# Minibinder variants against an XRE family regulator

The target is an XRE family transcriptional regulator from Oxalobacteraceae.

Target sequence: MANILDIPSSEEFQYDPNNLLDTLIKTLGIKNDAALSRALEVAPPVISKIRHKILPVGPSLLIRMHEESGLSIREIRNLMGDRREKFRMPDQL

Starting binder: SSPFEREVEEILEVIEEFFDEYLLPGLARGGEAGRRAWREFERLMRYARRNYGVSVREFMEFVRRRR

Modelled complex:
């Protein structure tokens, strides 16, 4: 039941790693998170932790995603709403 | 700069993040952690070399200039 909350979208300025992971699954033509974890050479719990916002997408994984999918670093960050992008963008300077 | 040069900078900035947050701490711990960190750094630099022509030396200069 979807009573917990409306699922946030990337347009609502939230970190949305599920949008990134789902896009990678589609782009790579693979079936699920288990296949994604194998393609990215990470243990399956890593994908789950990223989905639940327990673990960020670190730099090594970011490069693996870029390498495997062909998406640019900017595109990948845009798909997930990287927290560093949010803080970096205005700089408040 | 060109779009290509910006893409190179984006890649190098991500690798610099790995260098600072993963490589150096892994090397400081030593043992298996150090070997794994080094192996991954080599993989990232191989990717940078293959796709952007950036050597380890050039990466280290990039890092040094930003300190």
């Amino acid at each position: 039941m979807a009573n917990i909350l409306d699922i946030p979208s990337s347009e609502e300025f939230q970190y949305d790693p599920n949008n990134l992971l789902d896009t990678l699954i589609k782009t790579l033509g693979i079936k699920n998170d288990a296949a994604l974890s194998r393609a990215l050479e990470v243990a399956p719990p890593v994908i789950s932790k990223i989905r639940h916002k327990i673990l960020p997408v670190g730099p090594s994984l970011l490069i693996r995603m870029h390498e495997e999918s062909g998406l640019s670093i900017r595109e990948i960050r845009n798909l997930m709403g990287d927290r560093r992008e949010k803080f970096r963008m205005p700089d408040q300077l | 700069s060109s779009p290509f040069e910006r893409e190179v900078e984006e890649i190098l900035e991500v690798i610099e993040e790995f260098f600072d947050e993963y490589l150096l701490p892994g090397l400081a711990r030593g043992g298996e952690a150090g070997r794994r960190a080094w192996r991954e750094f080599e993989r990232l630099m191989r990717y940078a070399r293959r796709n952007y022509g950036v050597s380890v030396r050039e990466f280290m200069e990039f890092v040094r200039r930003r300190r």

All structures and binding outcomes here are computed predictions, not measurements.

## E10D

In the starting binder, the first reference, E10 forms a salt bridge with target R74. Is E10D expected to keep, gain or lose binding?

It is predicted to gain a great deal, and becomes the reference. D10 keeps the bridge and also rests against target I73 and R74, so the shorter acid may fit more snugly in this setting.

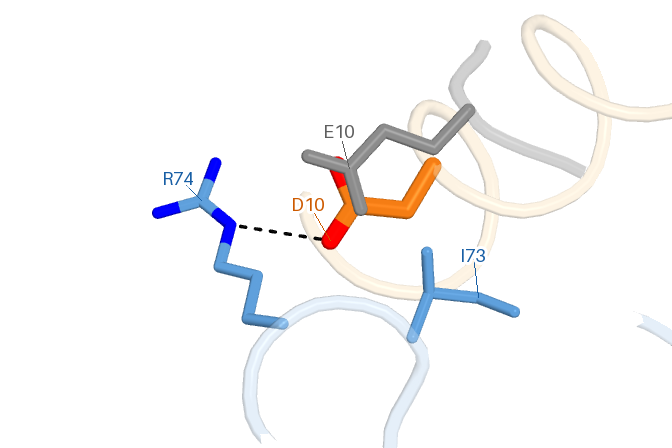
E10D beside target I73 and R74, with the old side chain gray, the new one orange and target residues blue. The close-ups each come from a single predicted structure, whose polar contacts are dashed; the description keeps to bonds found in a majority of the models.

## R6E, D10E, L44F and Y47V

Binder R6 and D10 meet target R74, D10 also touches I73, L44 touches I63, and Y47 spans I63, H66 and E67. What is the net effect of these edits?

A large predicted gain, making this the reference. The pose shifts: E6 and E10 both pair with R74, F44 covers target S60 and I63, and V47 touches only E67, while binder N51 gains a hydrogen bond to H66. Replacing repulsion with attraction at R74 plausibly helps, though no edit is isolated.

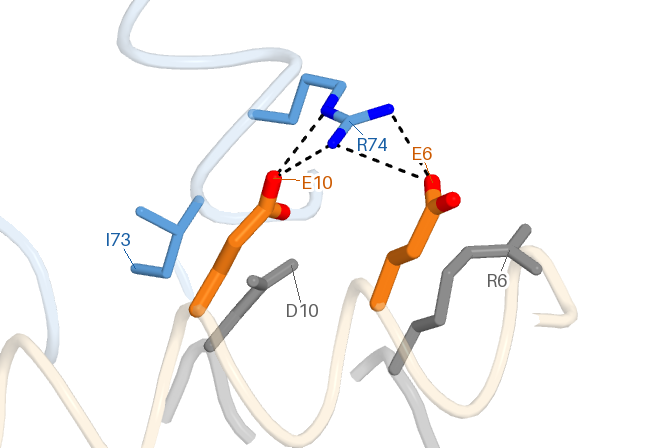
D10E and R6E beside target I73 and R74.

## I11F and I15L

Binder I11 lies against target H66 and I73, and I15 against I63. Do I11F and I15L improve binding?

Yes, an improvement is predicted, and both carry into the reference. F11 adds I63 to its partners, L15 keeps I63, and binder F44 now reaches target R64. Together the edits probably fill this largely hydrophobic patch better.

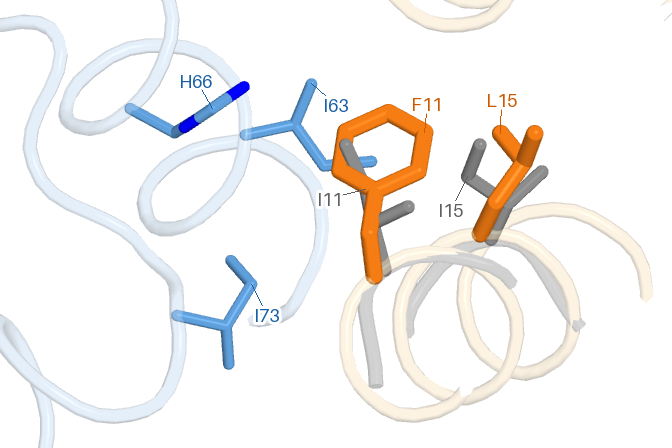
I11F and I15L with target I63, H66 and I73.

## E6P

Binder E6 pairs with target R74. What is the verdict on E6P: tighter, looser or the same?

About the same in the prediction, so the reference stays. P6 hardly reaches R74, while binder E17 meets target K86 and binder R50 pairs with target E67. The lost bridge seems either dispensable or offset.

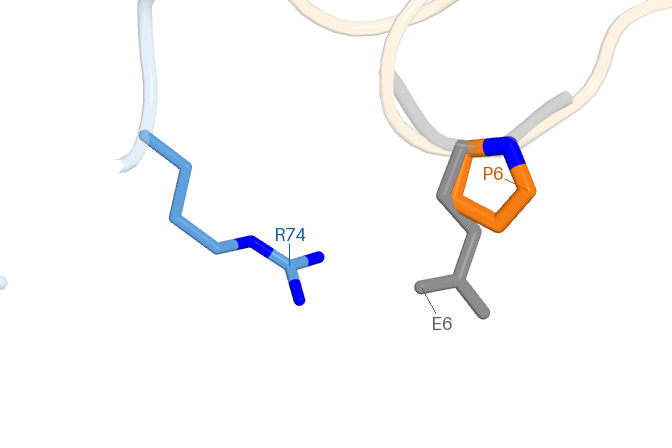
E6P beside target R74.

## E6Q, E7K, E17F and E40R

Binder E6 and E40 pair with target R74 and R64, while E7 touches target S72 and E17 touches P59. Is replacing all four acids likely to harm binding?

Yes, it is predicted to be harmful. Both bridges go, although R40 finds target D91 and F17 adds target F87 and R88. A more positive binder may suit this arginine-bearing surface poorly.

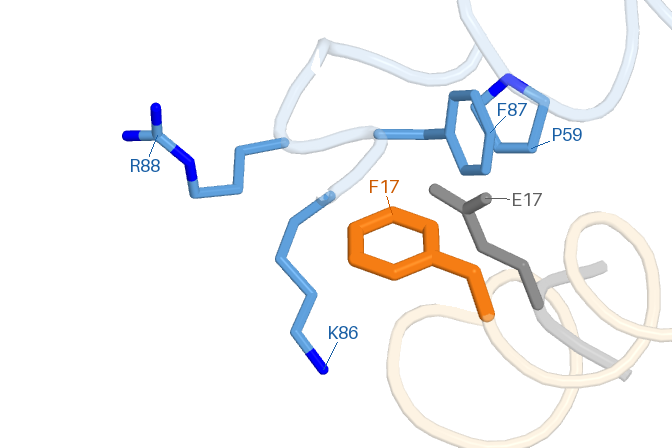
E17F with target P59, K86, F87 and R88.

## F11P and V47L

Binder F11 contacts target I63, H66 and I73, and V47 contacts target E67. Should F11P with V47L keep, gain or lose binding?

A heavy loss is expected, and the binder cannot be placed reliably. Proline probably disrupts the first helix while removing a well-packed ring, but V47L may contribute.

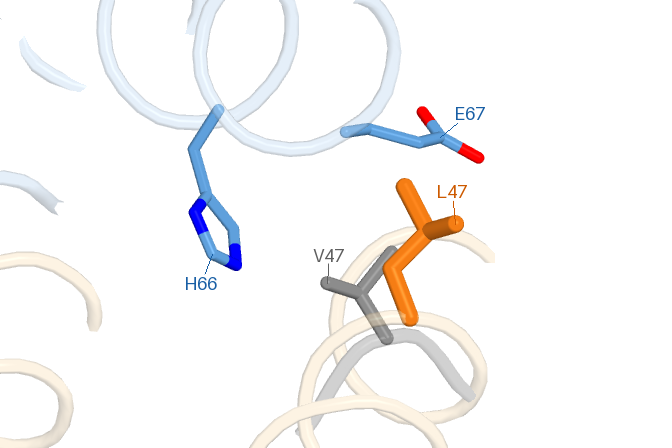
V47L near target H66 and E67, with the variant laid onto the reference pose.

## E6Q

What is the net effect of E6Q alone, which neutralizes a binder acid paired with target R74?

Essentially none is predicted. Q6 only grazes R74, suggesting that this bridge is optional while binder E10 supplies another.

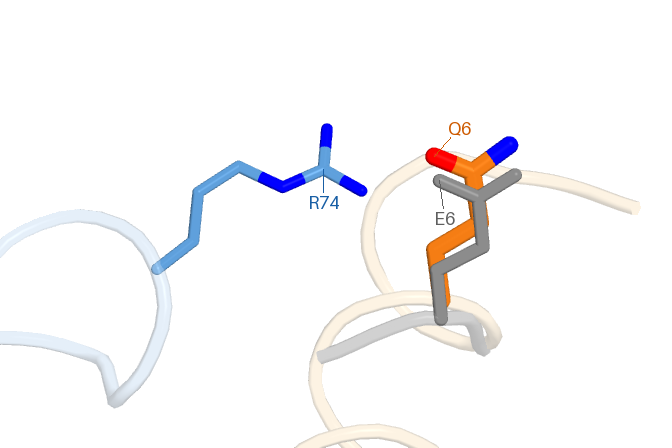
E6Q beside target R74.

## R43L and N51L

Binder R43 bridges target E41 and E67, close to the like-charged R64, and binder N51 hydrogen-bonds to target H66. Are leucines at both positions an improvement?

No, the prediction is a large regression. L43 loses the bridges and scarcely meets R64, while L51 touches H66 without a hydrogen bond. The lost polar pairings likely matter, though their shares cannot be separated.

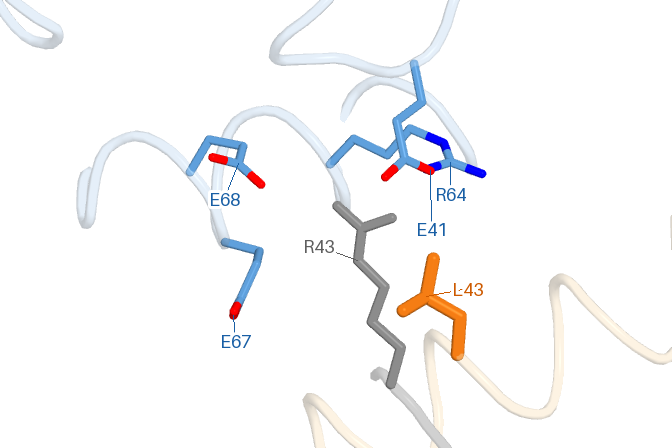
R43L with target E41, R64, E67 and E68.

## E6D, E10S, E17Q and F18Y

Binder E6 and E10 pair with target R74, and E17 and F18 rest on target P59. Is this variant tighter, looser or the same?

Computed binding is about the same. D6 and S10 touch R74 without salt bridges, S10 adds target I73, and Q17 and Y18 stay on P59. Even losing both bridges appears tolerable here.

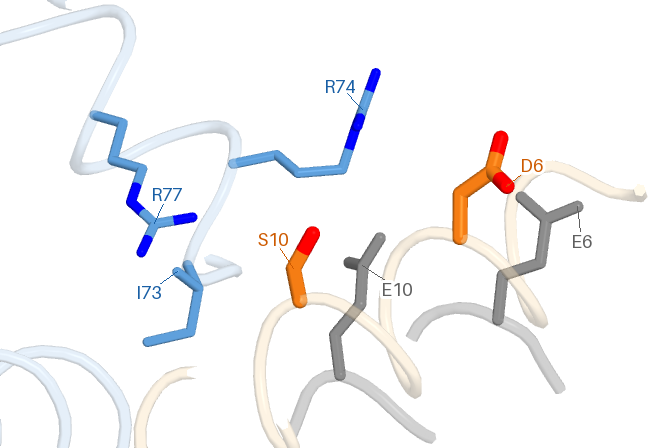
E10S and E6D with target I73, R74 and R77.

## E10D and Y22V

Binder E10 bridges target R74, and Y22 leans on target P59. Are E10D and Y22V likely to be harmful?

No, they are predicted to be neutral. D10 keeps the bridge and touches target I73. V22 leaves P59 and only brushes target S60, which binder F18 now contacts, so the tyrosine looks nonessential.

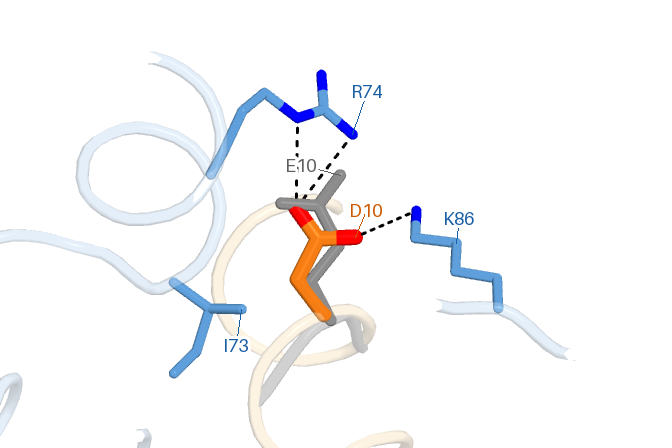
E10D with target I73, R74 and K86.

## E17W and F44K

Binder E17 touches target P59, and F44 covers target S60, I63 and R64. Do E17W and F44K keep, gain or lose binding?

They are expected to keep it. W17 spreads over target G58, P59, R84, F87 and R88, while K44 retains S60 and I63 and binder E40 loses its bridge to R64. Gains and losses may cancel.

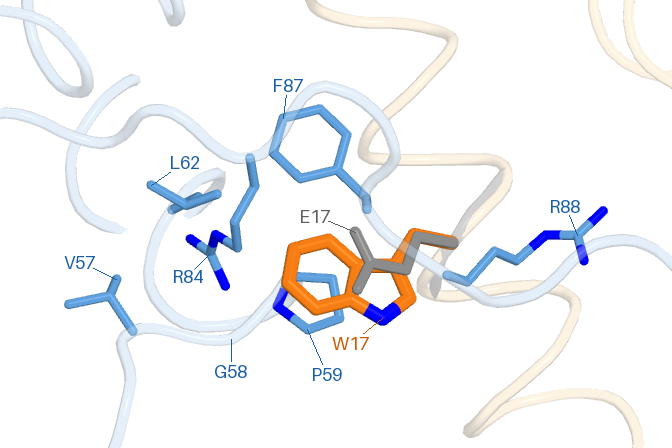
E17W near target G58, P59, R84, F87 and R88, with the old binder laid onto the new pose.

## E10D, E40I, F44N and V47Y

Binder E10 and E40 pair with target R74 and R64, F44 covers S60, I63 and R64, and V47 touches E67. What is the net effect of editing all four?

A large predicted loss. N44 and Y47 hydrogen-bond to R64 and H66, but I40 cannot form a salt bridge. Binder F11, L15 and R43 also lose target I73, I63 and E67, respectively. The new hydrogen bonds apparently cannot repay this wider disruption.

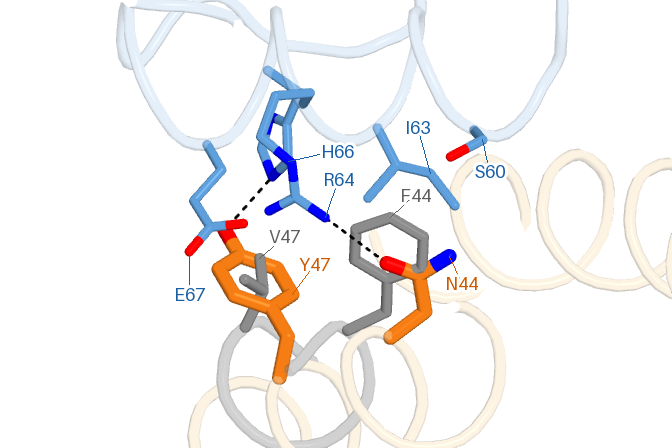
F44N and V47Y with target S60, I63, R64, H66 and E67.

## E17Q

Binder E17 sits against target P59. Does E17Q improve binding?

No, predicted binding is neither better nor worse. Q17 makes the same contact, which seems not to need a charge.

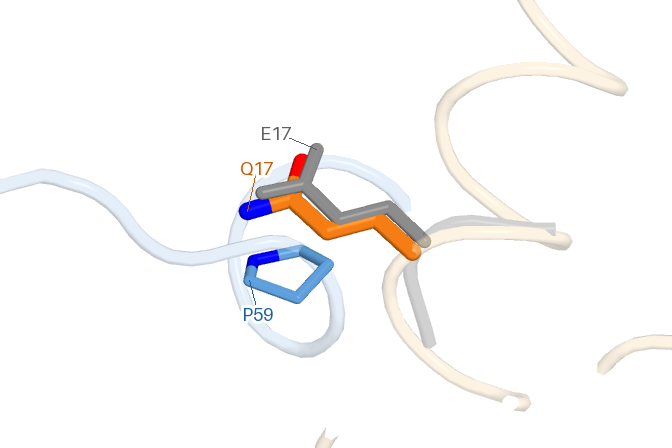
E17Q beside target P59.

## L15F

Binder L15 nestles against target I63. Is L15F tighter, looser or the same?

Much looser, by prediction. F15 has no stable target contact and the pose shifts, separating binder F11 from target H66 and binder V14 from I63. The ring is probably too bulky for a space that accepts leucine or isoleucine.

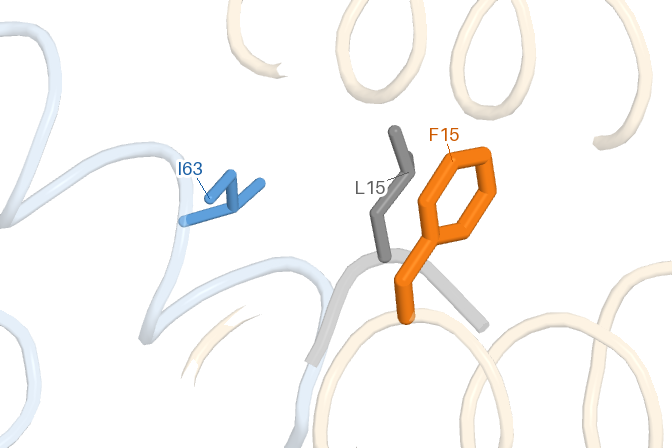
L15F beside target I63.

## E6R, E9R, F19Y and Y22V

Binder E6 pairs with target R74 and Y22 touches target P59, while E9 and F19 have no lasting target contact. Is this variant likely to harm binding?

No, it is modelled as neutral. R6 lies against R74 despite their like charges, R9 and Y19 remain unengaged, and V22 skims target S60. This argues against crediting the earlier four-edit gain to R6E alone.

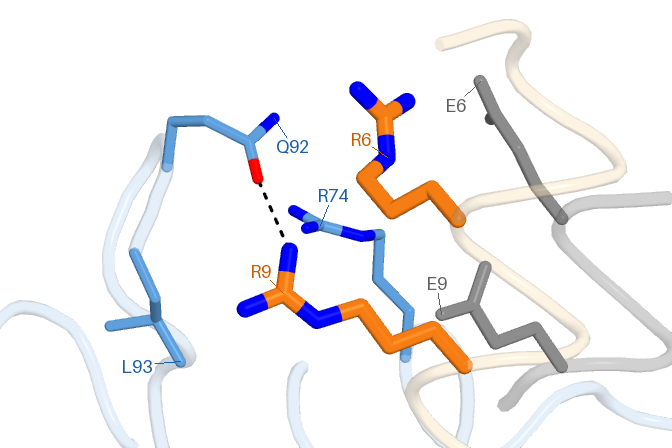
E6R and E9R with target R74, Q92 and L93.

## E6W, V14W, R43Y and F44Y

Binder V14 sits among target P59, L62, I63 and I73. Binder E6 bridges target R74, R43 bridges E41 and E67, and F44 covers S60, I63 and R64. Do these aromatic replacements keep, gain or lose binding?

A severe loss is predicted, with no trustworthy arrangement from which to read contacts. Tryptophan may overfill the valine's site, and tyrosine lacks the charge of R43, but the cause remains uncertain.

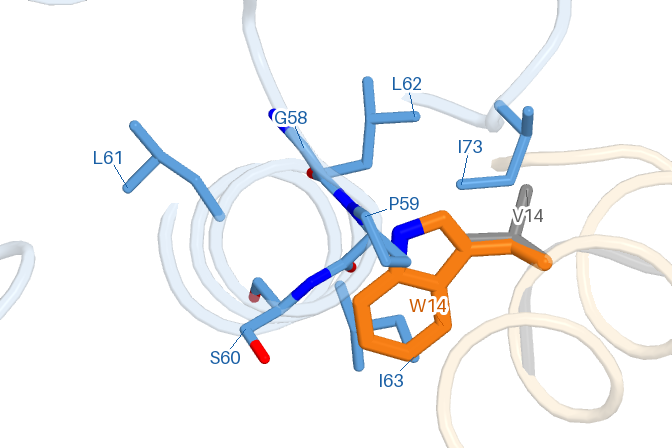
V14W near target P59, L62, I63 and I73, with the variant laid onto the reference pose.

## E10D in the current reference

Binder E10 both rests on and pairs with target R74. What is the net effect of E10D alone now?

Practically none is predicted. D10 keeps the bridge and moves its packing to target I73. The edit's early benefit evidently depends on context, perhaps because glutamate already lies snugly against R74 here.

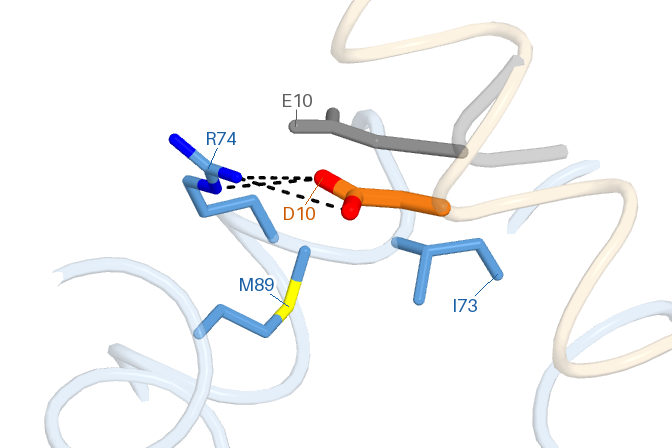
E10D with target I73, R74 and M89.

## What the target wants from a binder

The best design carries R6E, I11F, I15L, L44F and Y47V, and is predicted to bind far better than the start.

Its sequence: SSPFEEEVEEFLEVLEEFFDEYLLPGLARGGEAGRRAWREFERFMRVARRNYGVSVREFMEFVRRRR

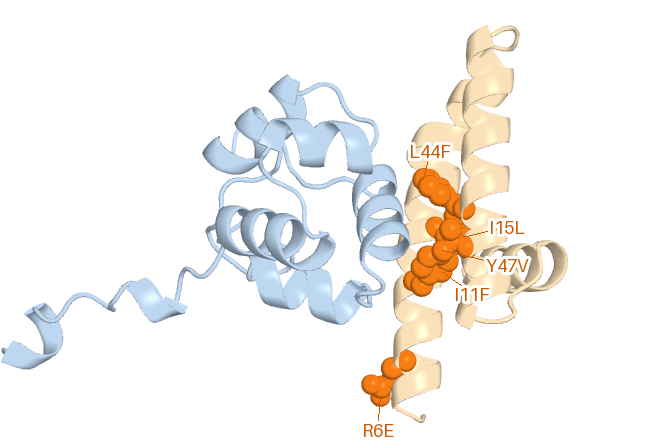
The final complex, with the target pale blue, the binder pale orange and side chains that differ from the start as orange spheres.

The predictions favor a closely fitted hydrophobic core over target P59, L62, I63 and I73: an aromatic ring at binder position 11, a compact valine at 14 and leucine at 15. Phenylalanine at 44 and valine at 47 accompany it, though lysine at 44 is tolerated alongside E17W.

Around that core they favor keeping polar partners: binder E40 for target R64, R43 for target E41 and E67, and N51 for target H66. The evidence for these comes from combined edits. Binder positions 6, 10, 17, 18 and 22 are more forgiving in the final setting, and extra contacts need not raise predicted affinity.

The predictions disfavor phenylalanine at 15 most clearly. Combined edits also caution against proline at 11, tryptophan at 14, and stripping or reversing the charges at 40 and 43.